A nanobody against a CRM domain-containing protein from Thermoprotei

Target sequence: MSSEKEFRRKLERRDVNRIMSTEKAVIRIGVKGLTEGLLNEIKRQLNARGVIKIRVLKSVREKITEEDLKEFLRKINARIISRRGYVYLVAKT

Starting nanobody, numbered sequentially like the target: EVQLVESGGGLVQAGESLRLSCAASGSIANAINVGWYRQPPGKQREGVAAITYGGSTLYAESVKGRFAISKANAKNTVYLQMNSLRPEDTAVYYCKVRFGLRDYWGQGTQVTVSS

The predicted pose of the binder on its target:
């Protein structure tokens, strides 16, 4: 059993929990949806921060699924690494 | 691309102290975490210490109370203070910085603790 793997798993769990509990969402997805302008803004924020929180607003939750968001983010080499409700933690790959 | 260079390793006697430094070629202020790992002779690499997102610390049980990790963002440097060294602390020590989903590793510095 690799002690490096266990250590890194603990580290990642703490980091994700801290970010999800304390950071404000940098990006909110509303009625305009998954636009090219939004994608460019997400890319800019990821380049500056490495990891960001994205909130899908209540008004569009039935229209924008997690799978839609995954496919959208793939265009800029980003992935969802954690989710709490409709708040997603996203990192540049 | 972030390049990391460790220094401060060497040969010491049990009970002595060493301070390791890890100089980064770029800013570490936006790193998700920074840490130290070690590979003892003939064994798999293991985690030693990390500074988490938000600044708290995580230590392997075998080093708690003896080792202290710190960083100076203005100097782009991560440190590991190693006190009360034991022969089992003998290893190549690597620093690591995580940015996004990418990990950047140094080349390592040898620490040898003789009895």
């Amino acid at each position: 059993m690799s002690s490096e793997k266990e250590f890194r798993r603990k580290l990642e769990r703490r980091d994700v929990n801290r970010i999800m509990s304390t950071e404000k969402a940098v990006i909110r997805i509303g009625v305009k949806g998954l636009t090219e302008g939004l994608l460019n803004e997400i890319k800019r924020q990821l380049n500056a921060r490495g990891v960001i929180k994205i909130r899908v607003l209540k008004s569009v939750r039935e229209k924008i699924t997690e799978e839609d968001l995954k496919e959208f983010l793939r265009k800029i080499n980003a992935r969802i690494i954690s989710r709490r409700g409709y708040v997603y933690l996203v990192a540049k790959t | 691309e972030v390049q990391l260079v460790e220094s401060g390793g060497g040969l010491v006697q049990a009970g002595e102290s060493l301070r390791l430094s890890c100089a980064a070629s770029g800013s570490i202020a936006n790193a998700i975490n920074v840490g130290w790992y070690r590979q003892p002779p003939g064994k798999q690499r293991e985690g030693v210490a990390a500074i988490t997102y938000g600044g708290s610390t995580l230590y392997a049980e075998s080093v708690k109370g003896r080792f202290a990790i710190s960083k100076a963002n203005a100097k782009n440097t991560v440190y590991l203070q190693m006190n009360s060294l034991r022969p089992e602390d003998t290893a190549v020590y690597y620093c690591k910085v995580r940015f996004g989903l990418r990990d950047y590793w140094g080349q390592g510095t040898q620490v040898t603790v003789s009895s």

All structures and binding effects described here are computed predictions, not measurements.

The first mutant carries T57V, L101Y and R102G. In the starting binder, the backbone of T57 in CDR2 hydrogen-bonds to target R14. In CDR3, L101 rests on target R79, I81, A91 and T93 and pairs backbones with K92, while R102 grazes T93. Predicted affinity decreases sharply, and no reliable complex emerges. Tyrosine may fit the leucine's site poorly, but the substitutions cannot be separated.

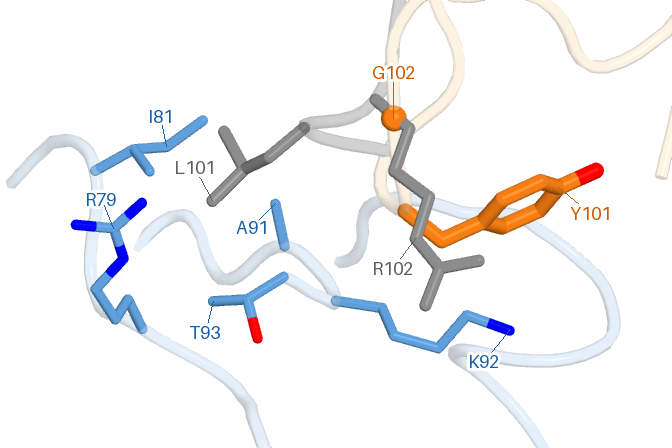
L101Y and R102G, overlaid on the earlier pose near target I81, A91 and T93, with old side chains gray, new ones orange and target residues blue. In every panel, a dashed line is a polar contact in that particular model; the text follows the consensus of the predictions, so the two can differ.

G54L, Y59L and D103S alter two CDR2 residues that skim target R18 and F7, respectively, and a CDR3 aspartate that forms a salt bridge with target R8. This mutant is less likely to bind, by the model. Its pose is uncertain, so the lost charge pair is only a possible cause.

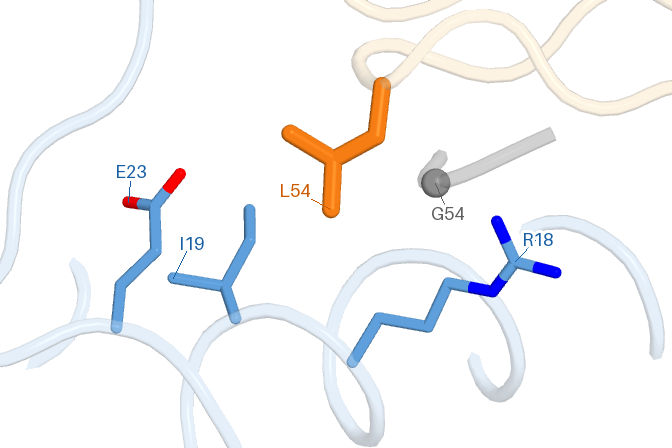
G54L beside target R18, I19 and E23.

Next come I32W, T52A and F99W. I32 in CDR1 touches target D15 and V51, T52 touches target L11, and F99 has no lasting partner. Predicted affinity increases greatly, making this the best design so far. W32 spans target E12, V16, V51 and I81 and hydrogen-bonds to D15. A52 lies against target L11 and D15, and W99 reaches target R49. The indole, with its broad nonpolar face and hydrogen-bond donor, plausibly suits this mixed surface, though the credit belongs to the trio.

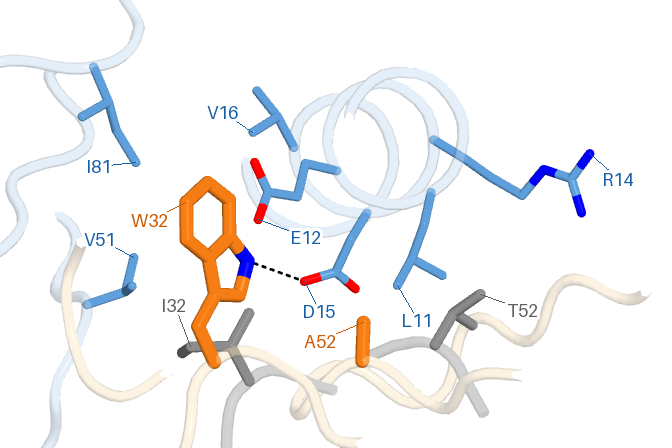
I32W and T52A among target L11, E12, D15, V16, V51 and I81.

On this new background, N30Y, N33D and S56G replace three polar residues. N30 contacts the target's A48 to G50 stretch, N33 touches target L11 and hydrogen-bonds to E12, and S56 meets target R14 and D15. By the model, binding becomes much less likely. Y30 and G56 have no stable contacts, and D33 sits near target D15, where like charges probably repel.

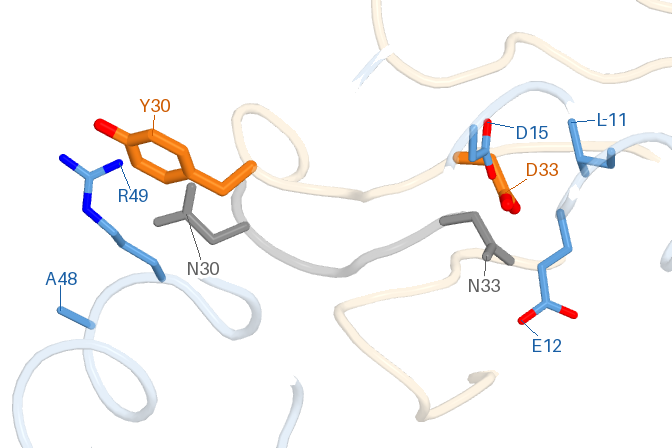
N33D and N30Y with target L11, E12, D15, A48 and R49.

K96F, L101E and D103E all fall in CDR3. K96 lies near the like-charged target R8, D103 now only brushes it, and L101 occupies its site on the target's strands. The result is a large decrease in predicted affinity. F96 leans on R8 and E103 forms a salt bridge with it, but E101 loses target I81, A91 and the K92 backbone pairing. A carboxylate is probably a poor match for that partly nonpolar patch.

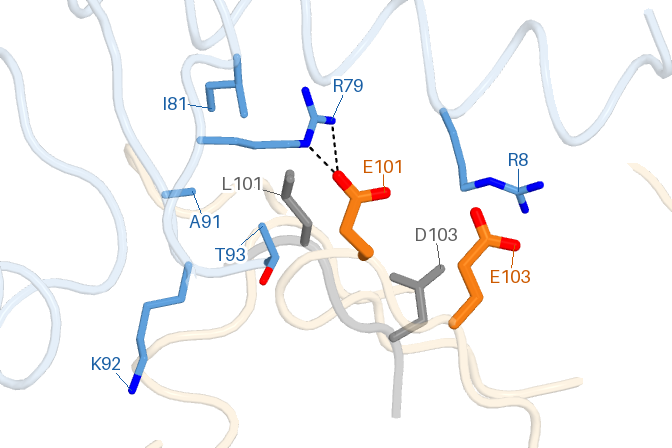
L101E and D103E with target R8, I81, A91 and K92.

Another mutant combines G54P, K96R and L101I. The backbone of G54 hydrogen-bonds to target D15 and R18, while K96 and L101 sit as before. Predicted affinity decreases steeply. P54, which has no amide hydrogen, merely rests on R18, and R96 keeps a positive charge beside target R8. I101 retains only target R79 and T93, suggesting that shape matters here as well as hydrophobicity.

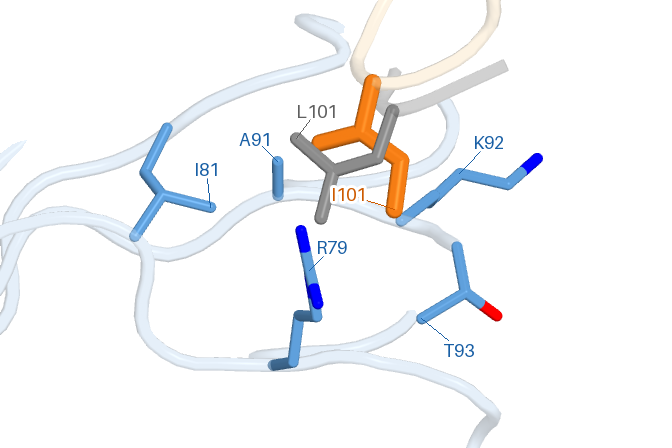
L101I beside target R79, I81, A91, K92 and T93.

N33S, A52V and W99I change residues touching target L11 and E12, L11 and D15, and R49, respectively. The mutant is far less likely to bind, by the model, and has no dependable pose. Branched valine might crowd the target helix, but there are no contacts to confirm this.

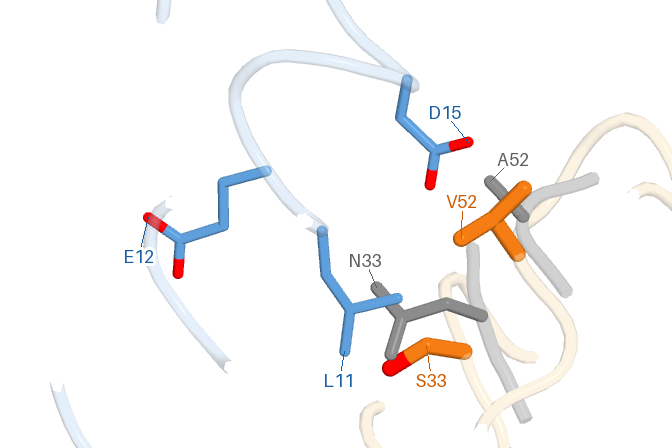
A52V and N33S near target L11, E12 and D15.

W32Y, Y53W and G54K affect the CDR1 tryptophan with its broad footprint, a tyrosine that touches target I19 and hydrogen-bonds to R49, and the glycine bonded to target D15 and R18. Predicted affinity decreases markedly. W53 keeps I19 and K54 gains a salt bridge with target E23. Y32 touches target D15, I19 and V51 but misses E12, V16 and I81, so the smaller ring may fill the site less well.

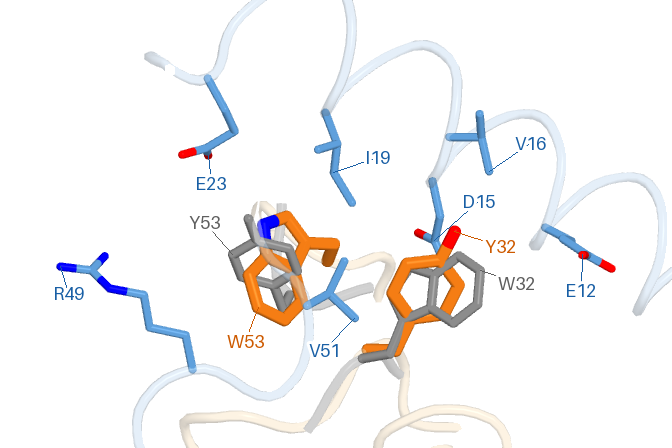
W32Y and Y53W with target D15, V16, I19, R49 and V51.

Y53R, W99Y and R102K replace that same tyrosine, the tryptophan resting on target R49, and the arginine at the edge of target T93. Predicted affinity increases, and this mutant becomes the best design so far. R53 forms a salt bridge with target E23 and hydrogen-bonds to the V51 backbone, despite lying near R18. Y99 and K102 make little or no contact, while binder R98 now lies against target E12. These arginine contacts may account for the gain.

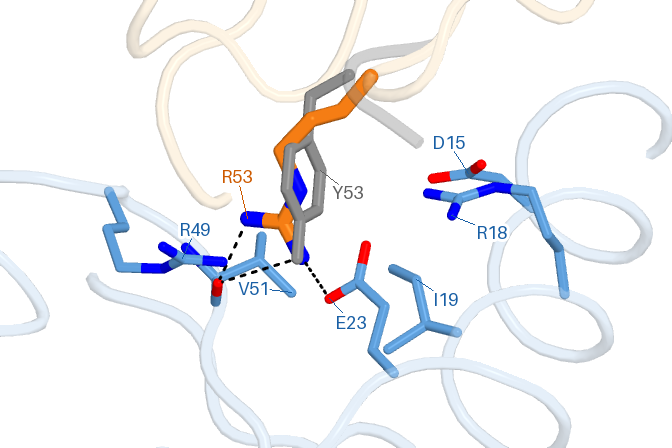
Y53R near target R18, E23 and V51.

R53H, G54W and R98Q are then applied to it. R53 holds the contacts just described, G54 only skims target R18, and R98 lies against target R8 and E12, forming a salt bridge with the latter. Binding is much less likely, by the model. W54 gains target I19 and E23, but H53 hardly reaches the target and Q98 loses steady contact. Losing both long, charged side chains probably outweighs the added ring.

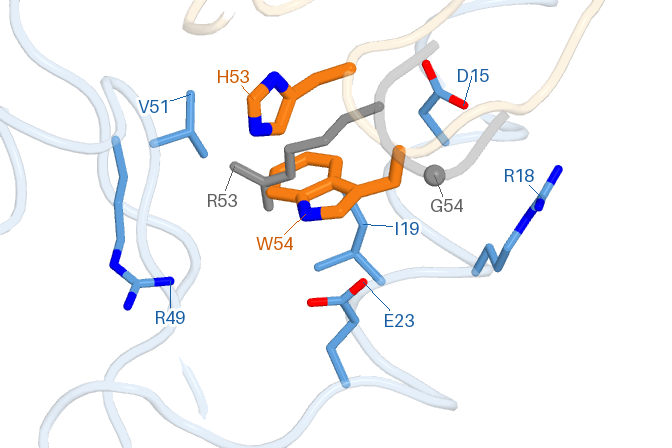
R53H and G54W with target D15, I19, E23 and V51.

R53E, Y99Q and L101K reverse the charge beside target E23, replace a tyrosine that grazes target K92, and put a charge on the leucine's site. A large decrease in predicted affinity follows. E53 touches target R49 but lies near the acidic D15, and neither Q99 nor K101 holds a contact. As with glutamate, a charged residue seems unable to stand in for L101.

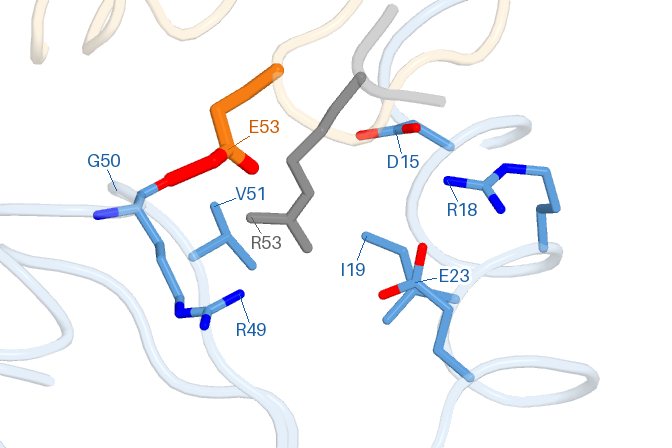
R53E among target D15, E23, R49 and V51.

R53E appears again with N33F and D103E, which alter the asparagine at target L11 and E12 and the aspartate bordering target R8. Predicted affinity is essentially unchanged, and the best design so far stays in place. E53 touches target R49 and hydrogen-bonds to the G50 backbone, F33 covers target L11, E12 and D15, and E103 remains peripheral. Position 53 can thus accommodate either charge, which points to L101K or Y99Q in the preceding loss.

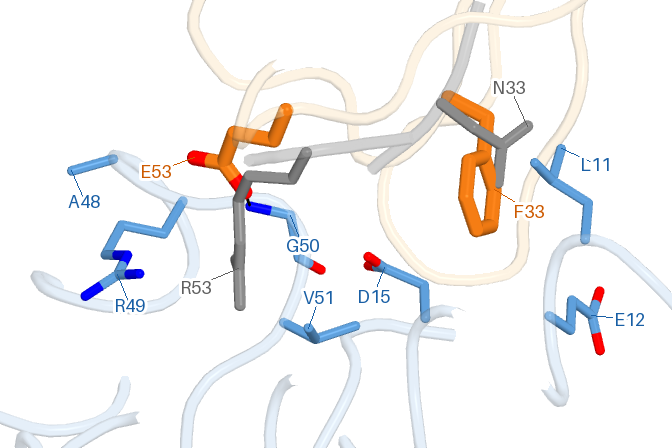
R53E and N33F with target L11, E12, D15, R49 and G50.

N30G, N33T and S56D change an asparagine bonded to the target A48 backbone, the asparagine at target L11 and E12, and a serine that now just brushes target D15. The mutant is more likely to bind, by the model, and takes over as the best design so far. G30 makes only faint contact and T33 keeps L11, so neither asparagine's hydrogen bond appears essential. D56 touches L11 and forms a salt bridge with target R14, a plausible source of the gain.

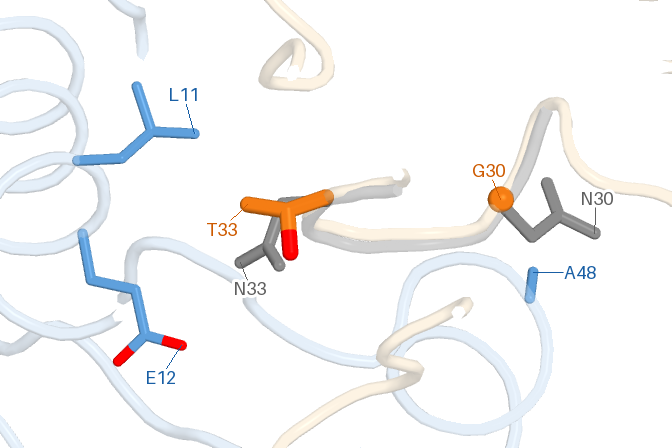
N30G and N33T near target L11, E12 and A48.

In this design, R53Y, R98I and L101W replace an arginine now bonded to the backbone of target R49 and V51, the arginine paired with target E12, and the leucine on the strands. Predicted affinity decreases substantially. Y53 makes broad contact from target D15 to E23, but I98 scarcely reaches the target. W101 gives up the K92 backbone pairing and takes target E12 and V16, which binder W32 loses. The two indoles seem to compete for one surface.

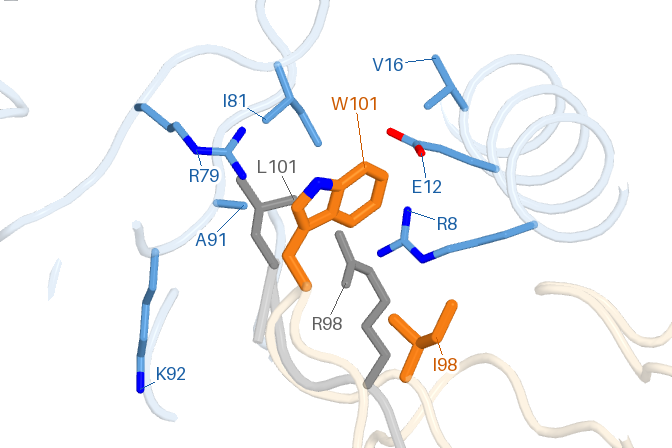
L101W and R98I with target R8, E12, V16, I81 and K92.

G30W, L58S and G100D alter two glycines at the fringe, near target A48 and V51 respectively, and a CDR2 leucine lying on target F7, K10 and L11. By the model, this mutant is far less likely to bind, with no trustworthy pose. Serine would leave the nonpolar helix face less covered, although either glycine replacement could also interfere.

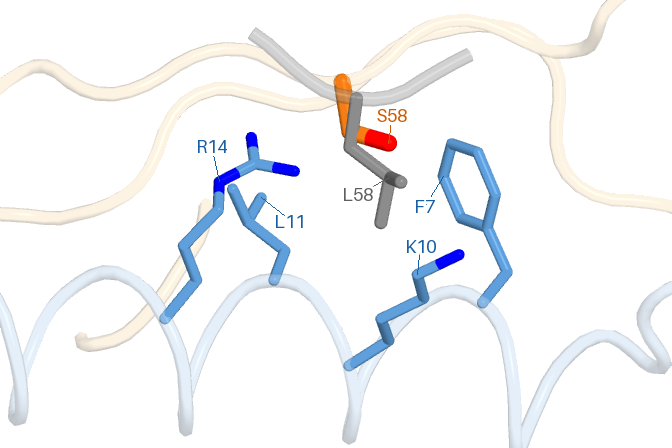
L58S beside target F7, K10, L11 and R14.

G30L, Y59E and D103W replace residues that lightly touch target A48 and R49, F7, and R8, respectively. Predicted affinity decreases sharply. L30 settles on A48, E59 stays marginal, and W103 covers target R8 and E12, while binder R98 loses its packing against R8. The contacts do not clearly explain so large a loss.

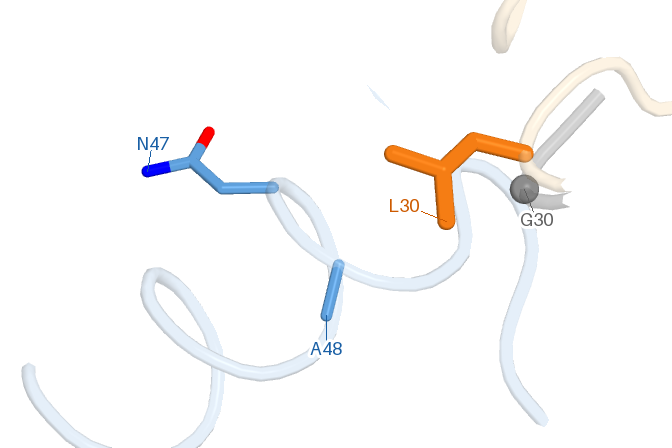
G30L next to target N47 and A48.

The best design overall carries N30G, I32W, N33T, T52A, Y53R, S56D, F99Y and R102K. Its interface is modelled with confidence, and it is much more likely to bind than the starting nanobody, by the model.

Final sequence: EVQLVESGGGLVQAGESLRLSCAASGSIAGAWTVGWYRQPPGKQREGVAAIARGGDTLYAESVKGRFAISKANAKNTVYLQMNSLRPEDTAVYYCKVRYGLKDYWGQGTQVTVSS

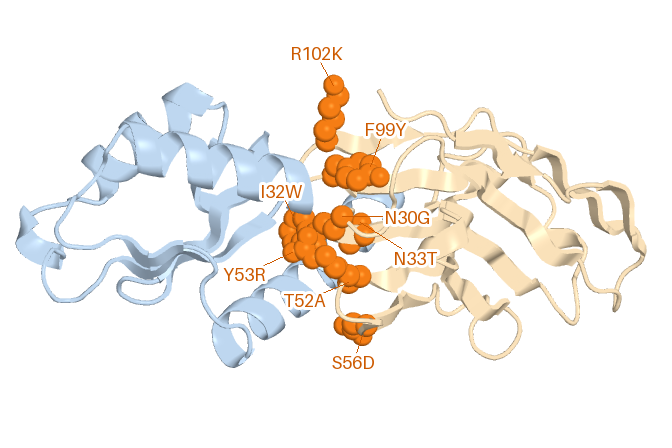
The final complex, with the target pale blue, the binder pale orange and side chains that differ from the start as orange spheres.

The predictions favor a binder that covers both the target's first helix and the neighboring strands, although each preference is inferred from grouped substitutions. Tryptophan at binder position 32 links the two, spanning target E12, V16, V51 and I81 and bonding to D15. Leucine at 101 fits target I81, A91 and T93 and pairs backbones with K92. The helix face at target F7 and L11 takes compact or nonpolar binder residues, namely T33, A50, A52 and L58, with framework Y37 alongside.

Around this core, the predictions favor matched charges: binder R45 with target E4, D56 with R14, and R98 with E12. Position 53 does well with a long polar side chain that can reach the target backbone around R49 to V51, and glycine suits positions 30 and 54. They argue against replacing W32 or L101, even with similar residues, putting aspartate at 33 beside target D15, or removing R98. An extra salt bridge to target R8 is not worth weakening the core, since it appears repeatedly in mutants with lower predicted affinity.